# Side-chain replacements in an antibody Fv against a sugar diacid utilization regulator

The starting design was an antibody Fv modelled against a largely helical surface of the sugar diacid utilization regulator from Eubacteriales, possibly a single domain of it. All structures and outcomes here are model predictions, with no experimental testing behind them.

Target: MHEIHQYDIQKNGELIDTLECYLNHKQSIRKTSELMGVHARTVSYRLQKIVKLTRIDFDNIVEMLAVRNGIIILKILELL

Starting design: VH: EVQLVESGGGLVQPGGSLRLSCAASEFTLDDYEMSWVRQAPGKGLEWVSVIWPDGGADYADSVKGRFTISRDSSKNTLYLQMNSLRAEDTAVYYCARHKQIRRLAYWGQGTLVTVSS VL: DIQMTQPPSPLFASVGDRVTITCRASQSIDIFLAWYQQKPGKAPKLLIYKASSLQSGVPSRFSGSGSETEFTLTISSLQPDDFATYYCQQDDTPPWTFGQGTKVEIK

Predicted complex (target, then binder):
């Protein structure tokens, strides 16, 4: 989560927002693209960038729980 | 279980056209990145095209301008329209579904396209 | 385009051998490499993704390693079912190119 947050600051990026939307909508690229108002290709590239930065596996339930908890912590601390 | 069944292959002359179909079952096509991958006889695999969940598409340079990937949501079927066919387009064409992004986790059995005079 | 290079075919081996297949990328692809197995007349089957992650249902004798430009598929103890052609694919940057394949044949 820290790596994604640092990248978002540097690149005027929306990686954390995209990741949160994706995880909150059953890992649906289609739904994420609709809700964020961007092309599905853009969502796909953002998710790829997230994997580059963090090396997470979207099929790993334990990692996904940790990622969701990390997003919640950042929101509680008002860093998002 | 996810199933992909290609059809529409056959013999066609150079400069001709052919449309391949890929019928999908057990999942909604529109929710996934879908690709066509081809394999010339005795040769390796070559990625051809992707359709994104929103209907956008990208192509390998070797087919850009000649091939069009599309789908029909009501039939849950992926298509590849191939125009201006050349001998080097001769291949088995596979329909494949990405897991969510990138890796090709599910493949059809392939359909053979032969471009010959 | 990123070129993917594999060793020349065939690679001869016996049941029980440790088999190693390499794959080189013409530029860094980080960890975004997948390995596929293909038997004659069959569609490819995904074995490994993200260089080292084992696809569900794939036997644990298959493993992958590497990053950046150099990658390896290892079969720890070759089984009769493993005689096949193996392809690497980079899935970092479109077009998502494949290696030319390495056929593992019985010695």
């Amino acid at each position: 989560m820290h790596e994604i947050h640092q990248y978002d600051i540097q690149k005027n990026g929306e990686l954390i927002d995209t990741l949160e939307c994706y995880l909150n909508h059953k890992q649906s690229i289609r739904k994420t693209s609709e809700l964020m108002g961007v092309h599905a290709r853009t969502v796909s590239y953002r998710l790829q960038k997230i994997v580059k930065l963090t090396r997470i596996d979207f099929d790993n339930i334990v990692e996904m729980l940790a990622v969701r908890n990390g997003i919640i912590i950042l929101k509680i601390l008002e860093l998002l | 279980e996810v199933q992909l069944v290609e059809s529409g292959g056959g013999l066609v002359q150079p400069g001709g056209s052919l449309r391949l179909s890929c019928a999908a079952s057990e999942f909604t096509l529109d929710d996934y990145e879908m690709s066509w991958v081809r394999q010339a006889p005795g040769k390796g695999l070559e990625w051809v095209s992707v359709i994104w969940p929103d209907g956008g598409a990208d192509y390998a340079d070797s087919v850009k301008g000649r091939f069009t990937i599309s789908r029909d949501s009501s039939k849950n079927t992926l298509y590849l329209q191939m125009n201006s066919l050349r001998a080097e387009d001769t291949a088995v064409y596979y329909c494949a579904r990405h897991k969510q992004i990138r890796r090709l986790a599910y493949w059809g059995q392939g359909t053979l396209v032969t471009v010959s005079s | 385009d990123i070129q993917m290079t594999q060793p020349p075919s065939p690679l001869f081996a016996s049941v029980g051998d440790r088999v190693t297949i390499t794959c080189r990328a013409s530029q860094s692809i980080d960890i975004f490499l997948a390995w596929y197995q293909q038997k004659p007349g069959k569609a490819p089957k995904l074995l490994i993704y993200k260089a080292s992650s084992l696809q569900s249902g794939v036997p644990s004798r298959f493993s992958g390693s590497g990053s950046e430009t150099e990658f390896t598929l290892t079969i720890s103890s070759l089984q009769p079912d493993d005689f096949a052609t193996y392809y690497c694919q980079q899935d970092d940057t479109p077009p998502w190119t494949f290696g030319q394949g390495t056929k593992v044949e019985i010695k």

Numbering is sequential along each chain. Binder residues carry a VH or VL label, and unlabelled ones belong to the target.

CDR-H1 and CDR-H2 sat over Arg30, Ala40, Arg41 and Ser44. CDR-H3 lay along the helix bearing Ser44, Leu47 and Gln48 and formed salt bridges to Asp59. VL covered Gln48, Val51, Lys52 and the loop from Arg55 to Asp57. Each mutant was compared with the parent sequence, meaning the best design at that point.

## 1. VL I31F

Predicted binding was improved. In CDR-L1, VL Ile31 had packed only against Arg55, whereas the phenylalanine also reached Val51 and Lys52. A broad ring suits valine and the aliphatic stems of basic residues, which probably outweighed the lost salt bridge between VL Asp30 and Arg55. VL Lys50 also gained a hydrogen bond to the Arg55 backbone. This mutant became the parent sequence.

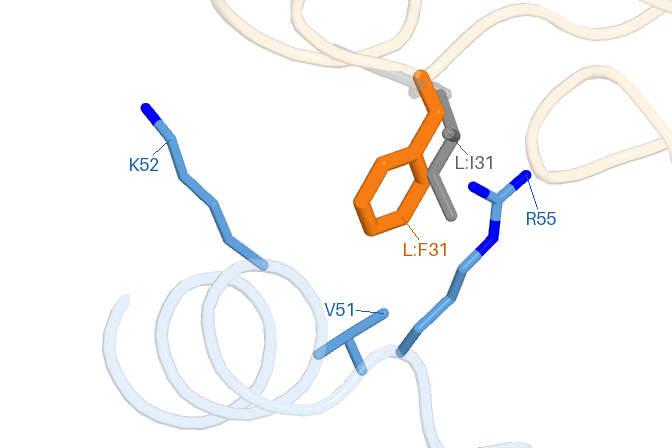
VL I31F beside Val51, Lys52 and Arg55, with the old side chain gray, the new one orange and target residues blue. Dashes in these pictures mark polar contacts in a single prediction; the description keeps to bonds found in a majority of the models.

## 2. VH I101L/R102E

This pair was expected to hurt badly and was dropped. In CDR-H3, VH Ile101 had packed against Ser44, Leu47 and Gln48, while VH Arg102 hydrogen-bonded to Ser44 and leaned on Gln48. The mutant could not be placed reliably, so either the altered branching or the charge reversal may have been responsible.

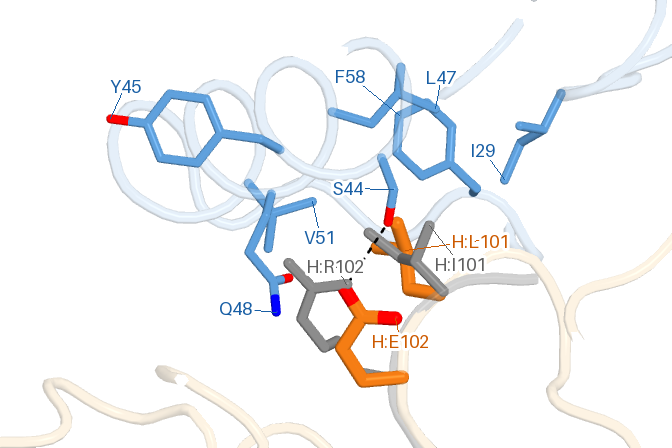
VH I101L/R102E near Ser44, Tyr45, Leu47 and Gln48.

## 3. VH I101F and VL F31Y

The mutant scored far below the parent sequence and yielded no dependable binding arrangement. It put a bulky ring at the CDR-H3 contact with Leu47 and added a hydroxyl to the CDR-L1 ring beside Val51. Crowding or an awkwardly buried polar group could explain the result, but the two were not separated.

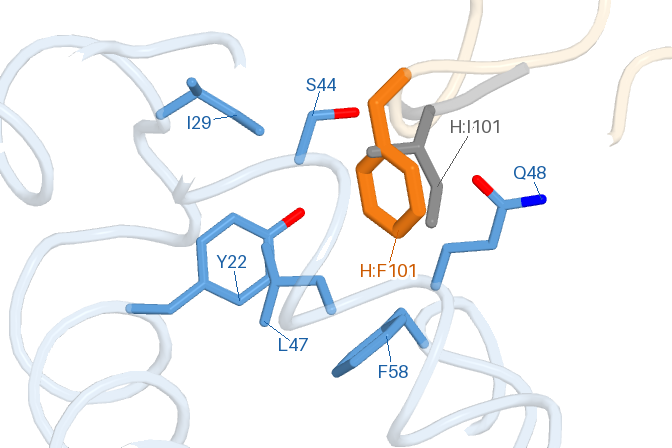
VH I101F near Ile29, Ser44, Leu47, Gln48 and Phe58.

## 4. VH R102K

This replacement was predicted to impair binding severely, and no convincing complex emerged. Lysine kept the charge but lacked the flat guanidinium group of the arginine that had met Ser44 and Gln48. Positive charge alone was evidently insufficient, and shape may have mattered more.

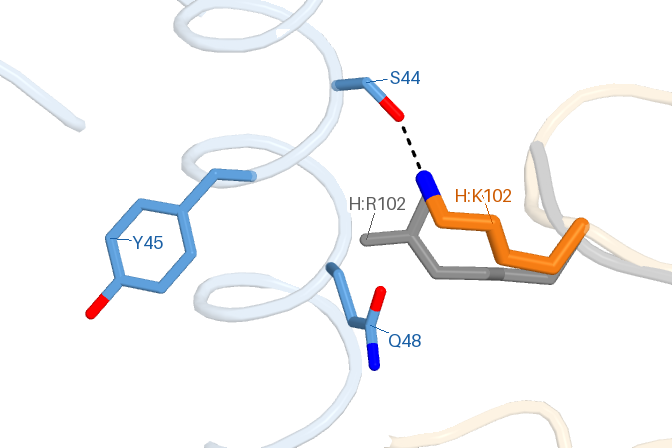
VH R102K beside Ser44, Tyr45 and Gln48.

## 5. VH P53L

Predicted binding was sharply reduced. VH Pro53 in CDR-H2 had nestled against Ile29, Arg30 and Ala40, and with leucine the Fv's placement became uncertain. Leucine is larger and leaves the backbone freer, so it may have overfilled the site or loosened the loop.

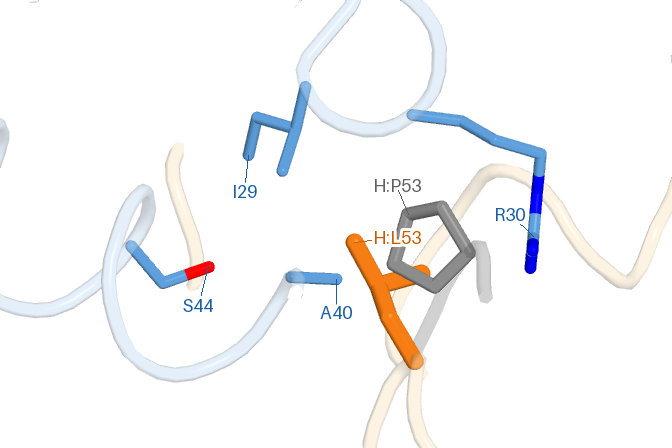
VH P53L beside Ile29, Arg30 and Ala40.

## 6. VH R102F and VL D92N

Together these were expected to help. VH Phe102 gave up the arginine's hydrogen bond but packed across Ser44, Tyr45 and Gln48, plausibly a good surface for a flat ring. In CDR-L3, VL Asp92 had only grazed Gln48 in the parent sequence, whereas VL Asn92 hydrogen-bonded to it through the backbone. VH Trp52 shifted its packing from Ser44 to Tyr45. Neither replacement could take sole credit, and both were carried forward.

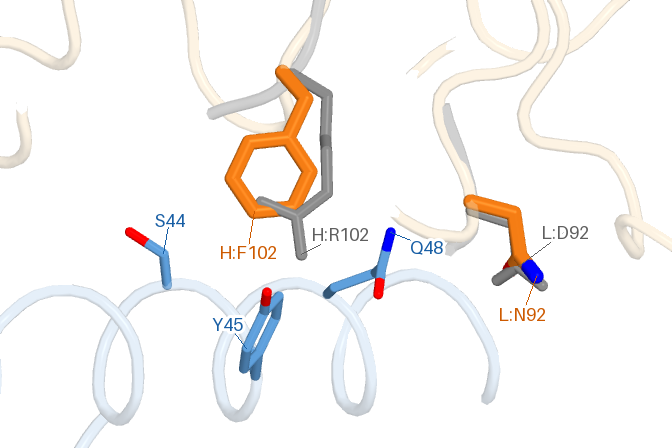
VH R102F and VL D92N around Ser44, Tyr45 and Gln48.

## 7. VL F31I

The reversion scored far below the parent sequence. Isoleucine again reached only Arg55, leaving Val51 and Lys52, and the hydrogen bonds from VL Lys50 and VL Ser52 to Arg55 disappeared. The phenylalanine, which stayed, therefore seemed both to cover the patch and to support neighbouring CDR-L2.

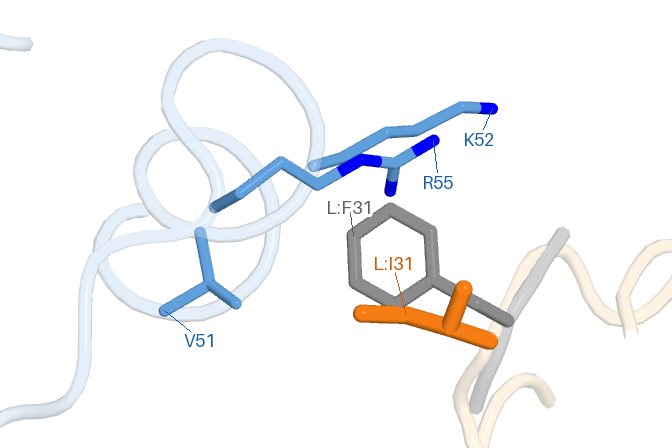
VL F31I beside Val51, Lys52 and Arg55.

## 8. VH E33D and VL N92D

Predicted binding was reduced. The shorter VH Asp33 in CDR-H1 still hydrogen-bonded to Ser44, but VL Asp92 lost the backbone bond to Gln48. Some CDR-L2 hydrogen bonds to Arg55 also went. Those losses offered a likely explanation, although a cost from shortening the VH acid could not be excluded.

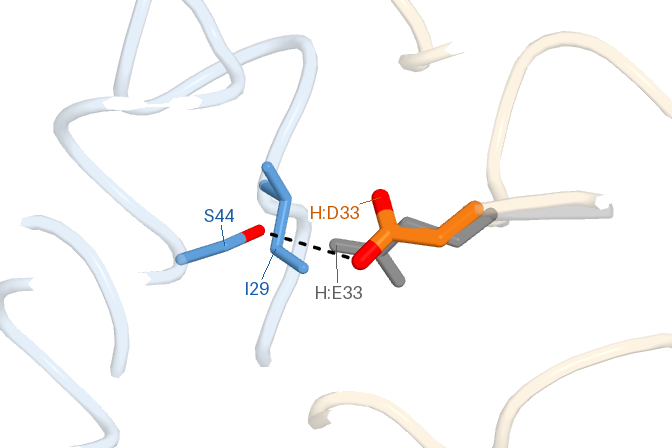
VH E33D near Ile29 and Ser44.

## 9. VH D30N/I101P

This combination was predicted to improve binding. VH residue 30 in CDR-H1 now only brushed Arg30, whether acid or amide. VH Pro101 packed on Gln48 and Val51 where isoleucine had met Leu47 and Gln48, and VH Gln100 took over the Leu47 contact. A compact, rigid proline may have settled CDR-H3 against the helix, though it was not tested alone. Both replacements entered the parent sequence.

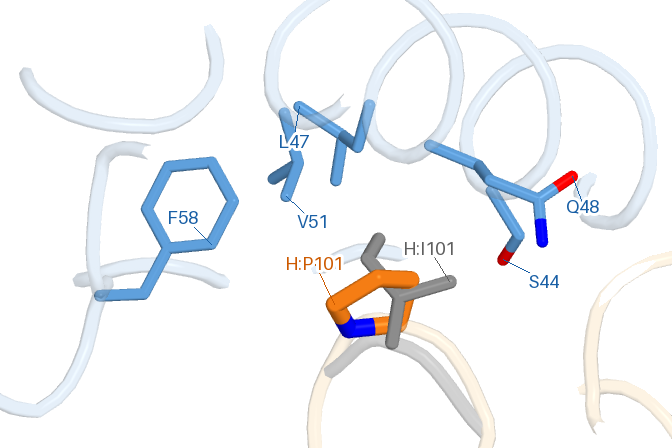
VH I101P beside Leu47, Gln48 and Val51.

## 10. VL N92G

Predicted binding was essentially unchanged. Glycine made the same backbone hydrogen bond to Gln48, suggesting that main-chain position mattered more here than the amide side chain. The parent sequence kept its asparagine.

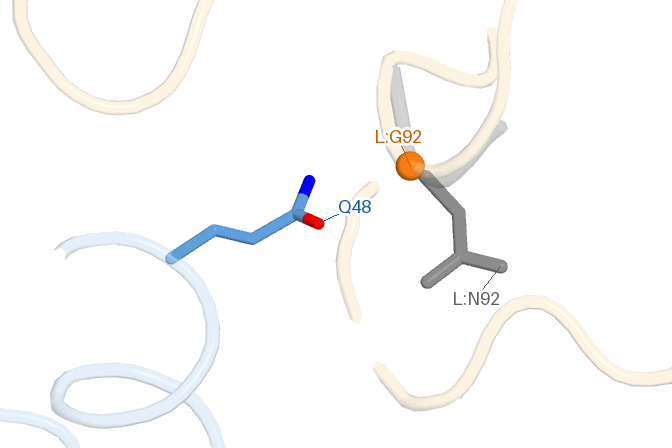
VL N92G beside Gln48.

## 11. VL A51L

The mutant scored about level with the parent sequence and was not adopted. Alanine and leucine alike made only glancing contact with Arg55 from CDR-L2, so the extra bulk found little to bury. Next door, VL Lys50 traded a hydrogen bond to the Ile56 backbone for packing on Val51.

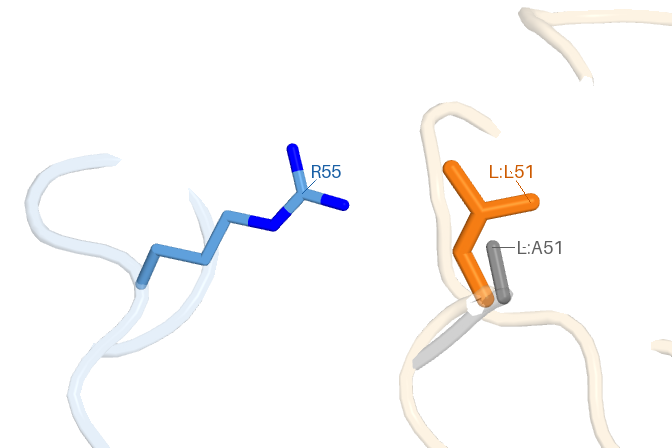
VL A51L near Arg55.

## 12. VL D30E/F32K

These replacements were expected to hurt greatly. In CDR-L1, VL Asp30 had formed a salt bridge with Lys52, and VL Phe32 had covered Gln48, Val51 and Lys52. The mutant had no trustworthy placement. A lysine facing nonpolar Val51 and positive Lys52 was a plausible cause, but the longer acid may have contributed.

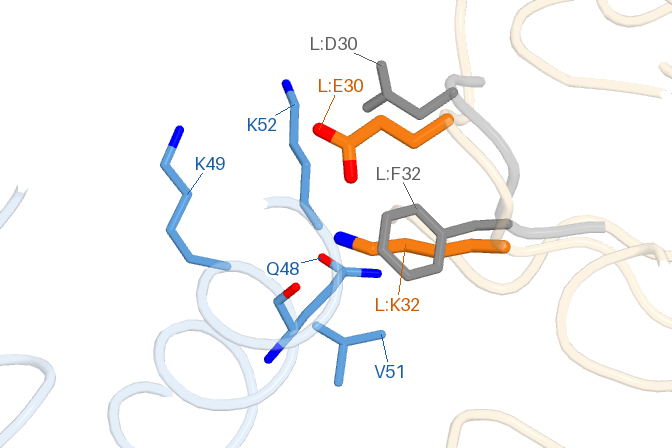
VL D30E/F32K laid onto the earlier design's pose, near Gln48, Lys49, Val51 and Lys52.

## 13. VH D54F and VL D30Y

Predicted binding stayed about the same. In CDR-H2, VH Asp54 had hydrogen-bonded to the Ala40 backbone, while the phenylalanine packed on Arg30 and Glu34 instead. VL Tyr30 replaced the Lys52 salt bridge with a hydrogen bond, and VH Trp52 gained contacts with Ala40 and Ser44. Gains apparently offset losses, and neither replacement was kept.

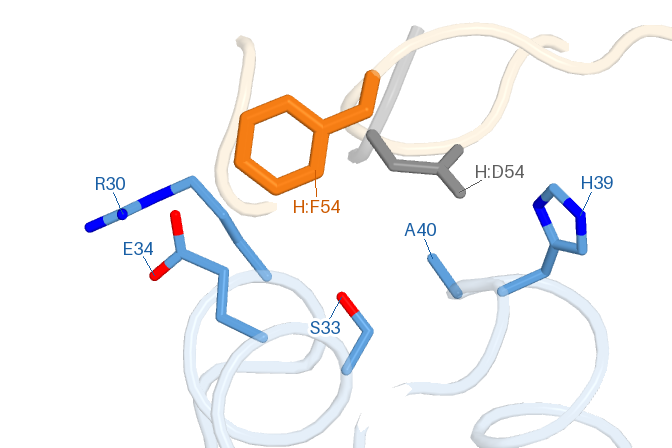
VH D54F near Arg30, Glu34 and Ala40.

## 14. VH P101F and VL D30E

The mutant scored below the parent sequence. VH Phe101 reached widely, to Ile29, Ser44, Leu47, Gln48 and Phe58, but VH Gln100 lost its packing on Ile29 and Leu47. VL Glu30 touched Lys52 without a salt bridge, and VL Asn92 lost its bond to Gln48. The ring may simply have displaced useful contacts, though the blame could not be divided.

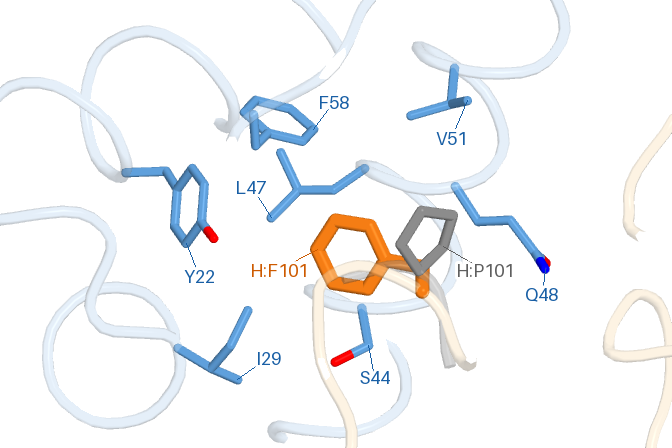
VH P101F among Ile29, Ser44, Leu47, Gln48 and Phe58.

## 15. VH D31S/F102L

This pair was predicted to impair binding. Serine removed the CDR-H1 salt bridge to Arg30, and VH Leu102 only skimmed the Ser44, Tyr45 and Gln48 surface that the ring had covered. VH Asn30 gained a hydrogen bond to Arg30, but VH Arg71 came close to that like charge, and VH Pro101 and VL Asn92 lost contacts with Gln48. Either replacement could have been costly.

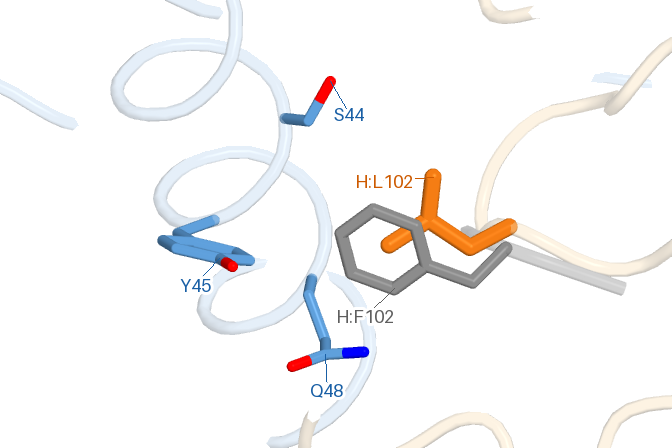
VH F102L beside Ser44, Tyr45 and Gln48.

## 16. VH N30F and VL F32S

No appreciable change in binding was predicted, and the parent sequence stood. VH Phe30 remained at the fringe of Arg30. VL Ser32 gave up the ring's packing on Gln48, Val51 and Lys52, while VL Asn92 gained a hydrogen bond to Lys52. That bond may have compensated, but the contacts did not fully explain why losing the ring cost so little.

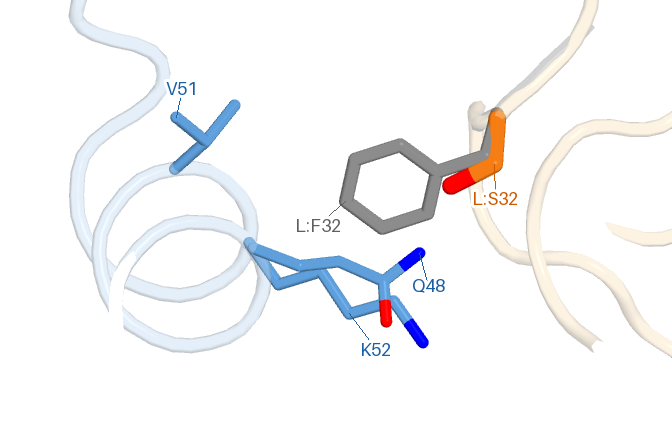
VL F32S near Gln48, Val51 and Lys52.

## 17. VL D30L/F31R

Predicted binding was greatly reduced, and the complex could not be modelled with confidence. Leucine removed the acid paired with Lys52, while arginine replaced the ring on Val51, Lys52 and Arg55. Lost packing and repulsion from this basic patch were both plausible, so the pair was discarded.

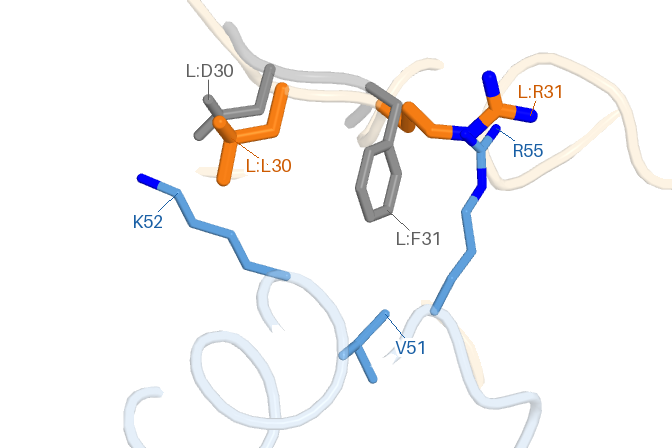
VL D30L/F31R laid onto the earlier design's pose, near Val51, Lys52 and Arg55.

## What the predictions favor for this target

The best design was mutant 9, carrying VH D30N/I101P/R102F and VL I31F/D92N. It had a confidently modelled interface and was predicted to bind far better than the starting design.

Final design: VH: EVQLVESGGGLVQPGGSLRLSCAASEFTLNDYEMSWVRQAPGKGLEWVSVIWPDGGADYADSVKGRFTISRDSSKNTLYLQMNSLRAEDTAVYYCARHKQPFRLAYWGQGTLVTVSS VL: DIQMTQPPSPLFASVGDRVTITCRASQSIDFFLAWYQQKPGKAPKLLIYKASSLQSGVPSRFSGSGSETEFTLTISSLQPDDFATYYCQQDNTPPWTFGQGTKVEIK

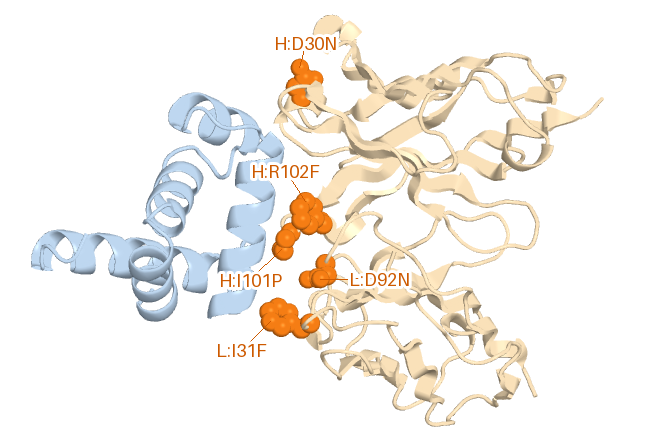
The whole final complex, with the target pale blue, the binder pale orange and side chains that differ from the start as orange spheres.

The predictions favored flat, nonpolar coverage of the helix from Ser44 to Lys52. The clearest case was VL Phe31 over Val51, Lys52 and Arg55. VH Phe102 over Ser44, Tyr45 and Gln48, and compact VH Pro101 beside it, were also favored, though each arrived with a partner. VH Pro53 was preferred to leucine against Ile29 and Ala40.

Polar contacts surrounded that core. VH Asp31 paired with Arg30, VH Glu33 with Ser44, VL Asp30 with Lys52, and VH Lys99 and VH Arg103 with Asp59, though none was tested alone. CDR-L2 hydrogen-bonded to Arg55 and Ile56, and the CDR-L3 backbone to Gln48, with either asparagine or glycine at VL 92.

VH 30 and VL 51 looked permissive, and paired mutants tolerated phenylalanine at VH 54, tyrosine at VL 30 and serine at VL 32. The predictions argued against isoleucine at VL 31, leucine at VH 53 and lysine at VH 102. On evidence from paired replacements only, they also discouraged a bulky ring at VH 101 and positive charge in CDR-L1 facing Lys52 and Arg55.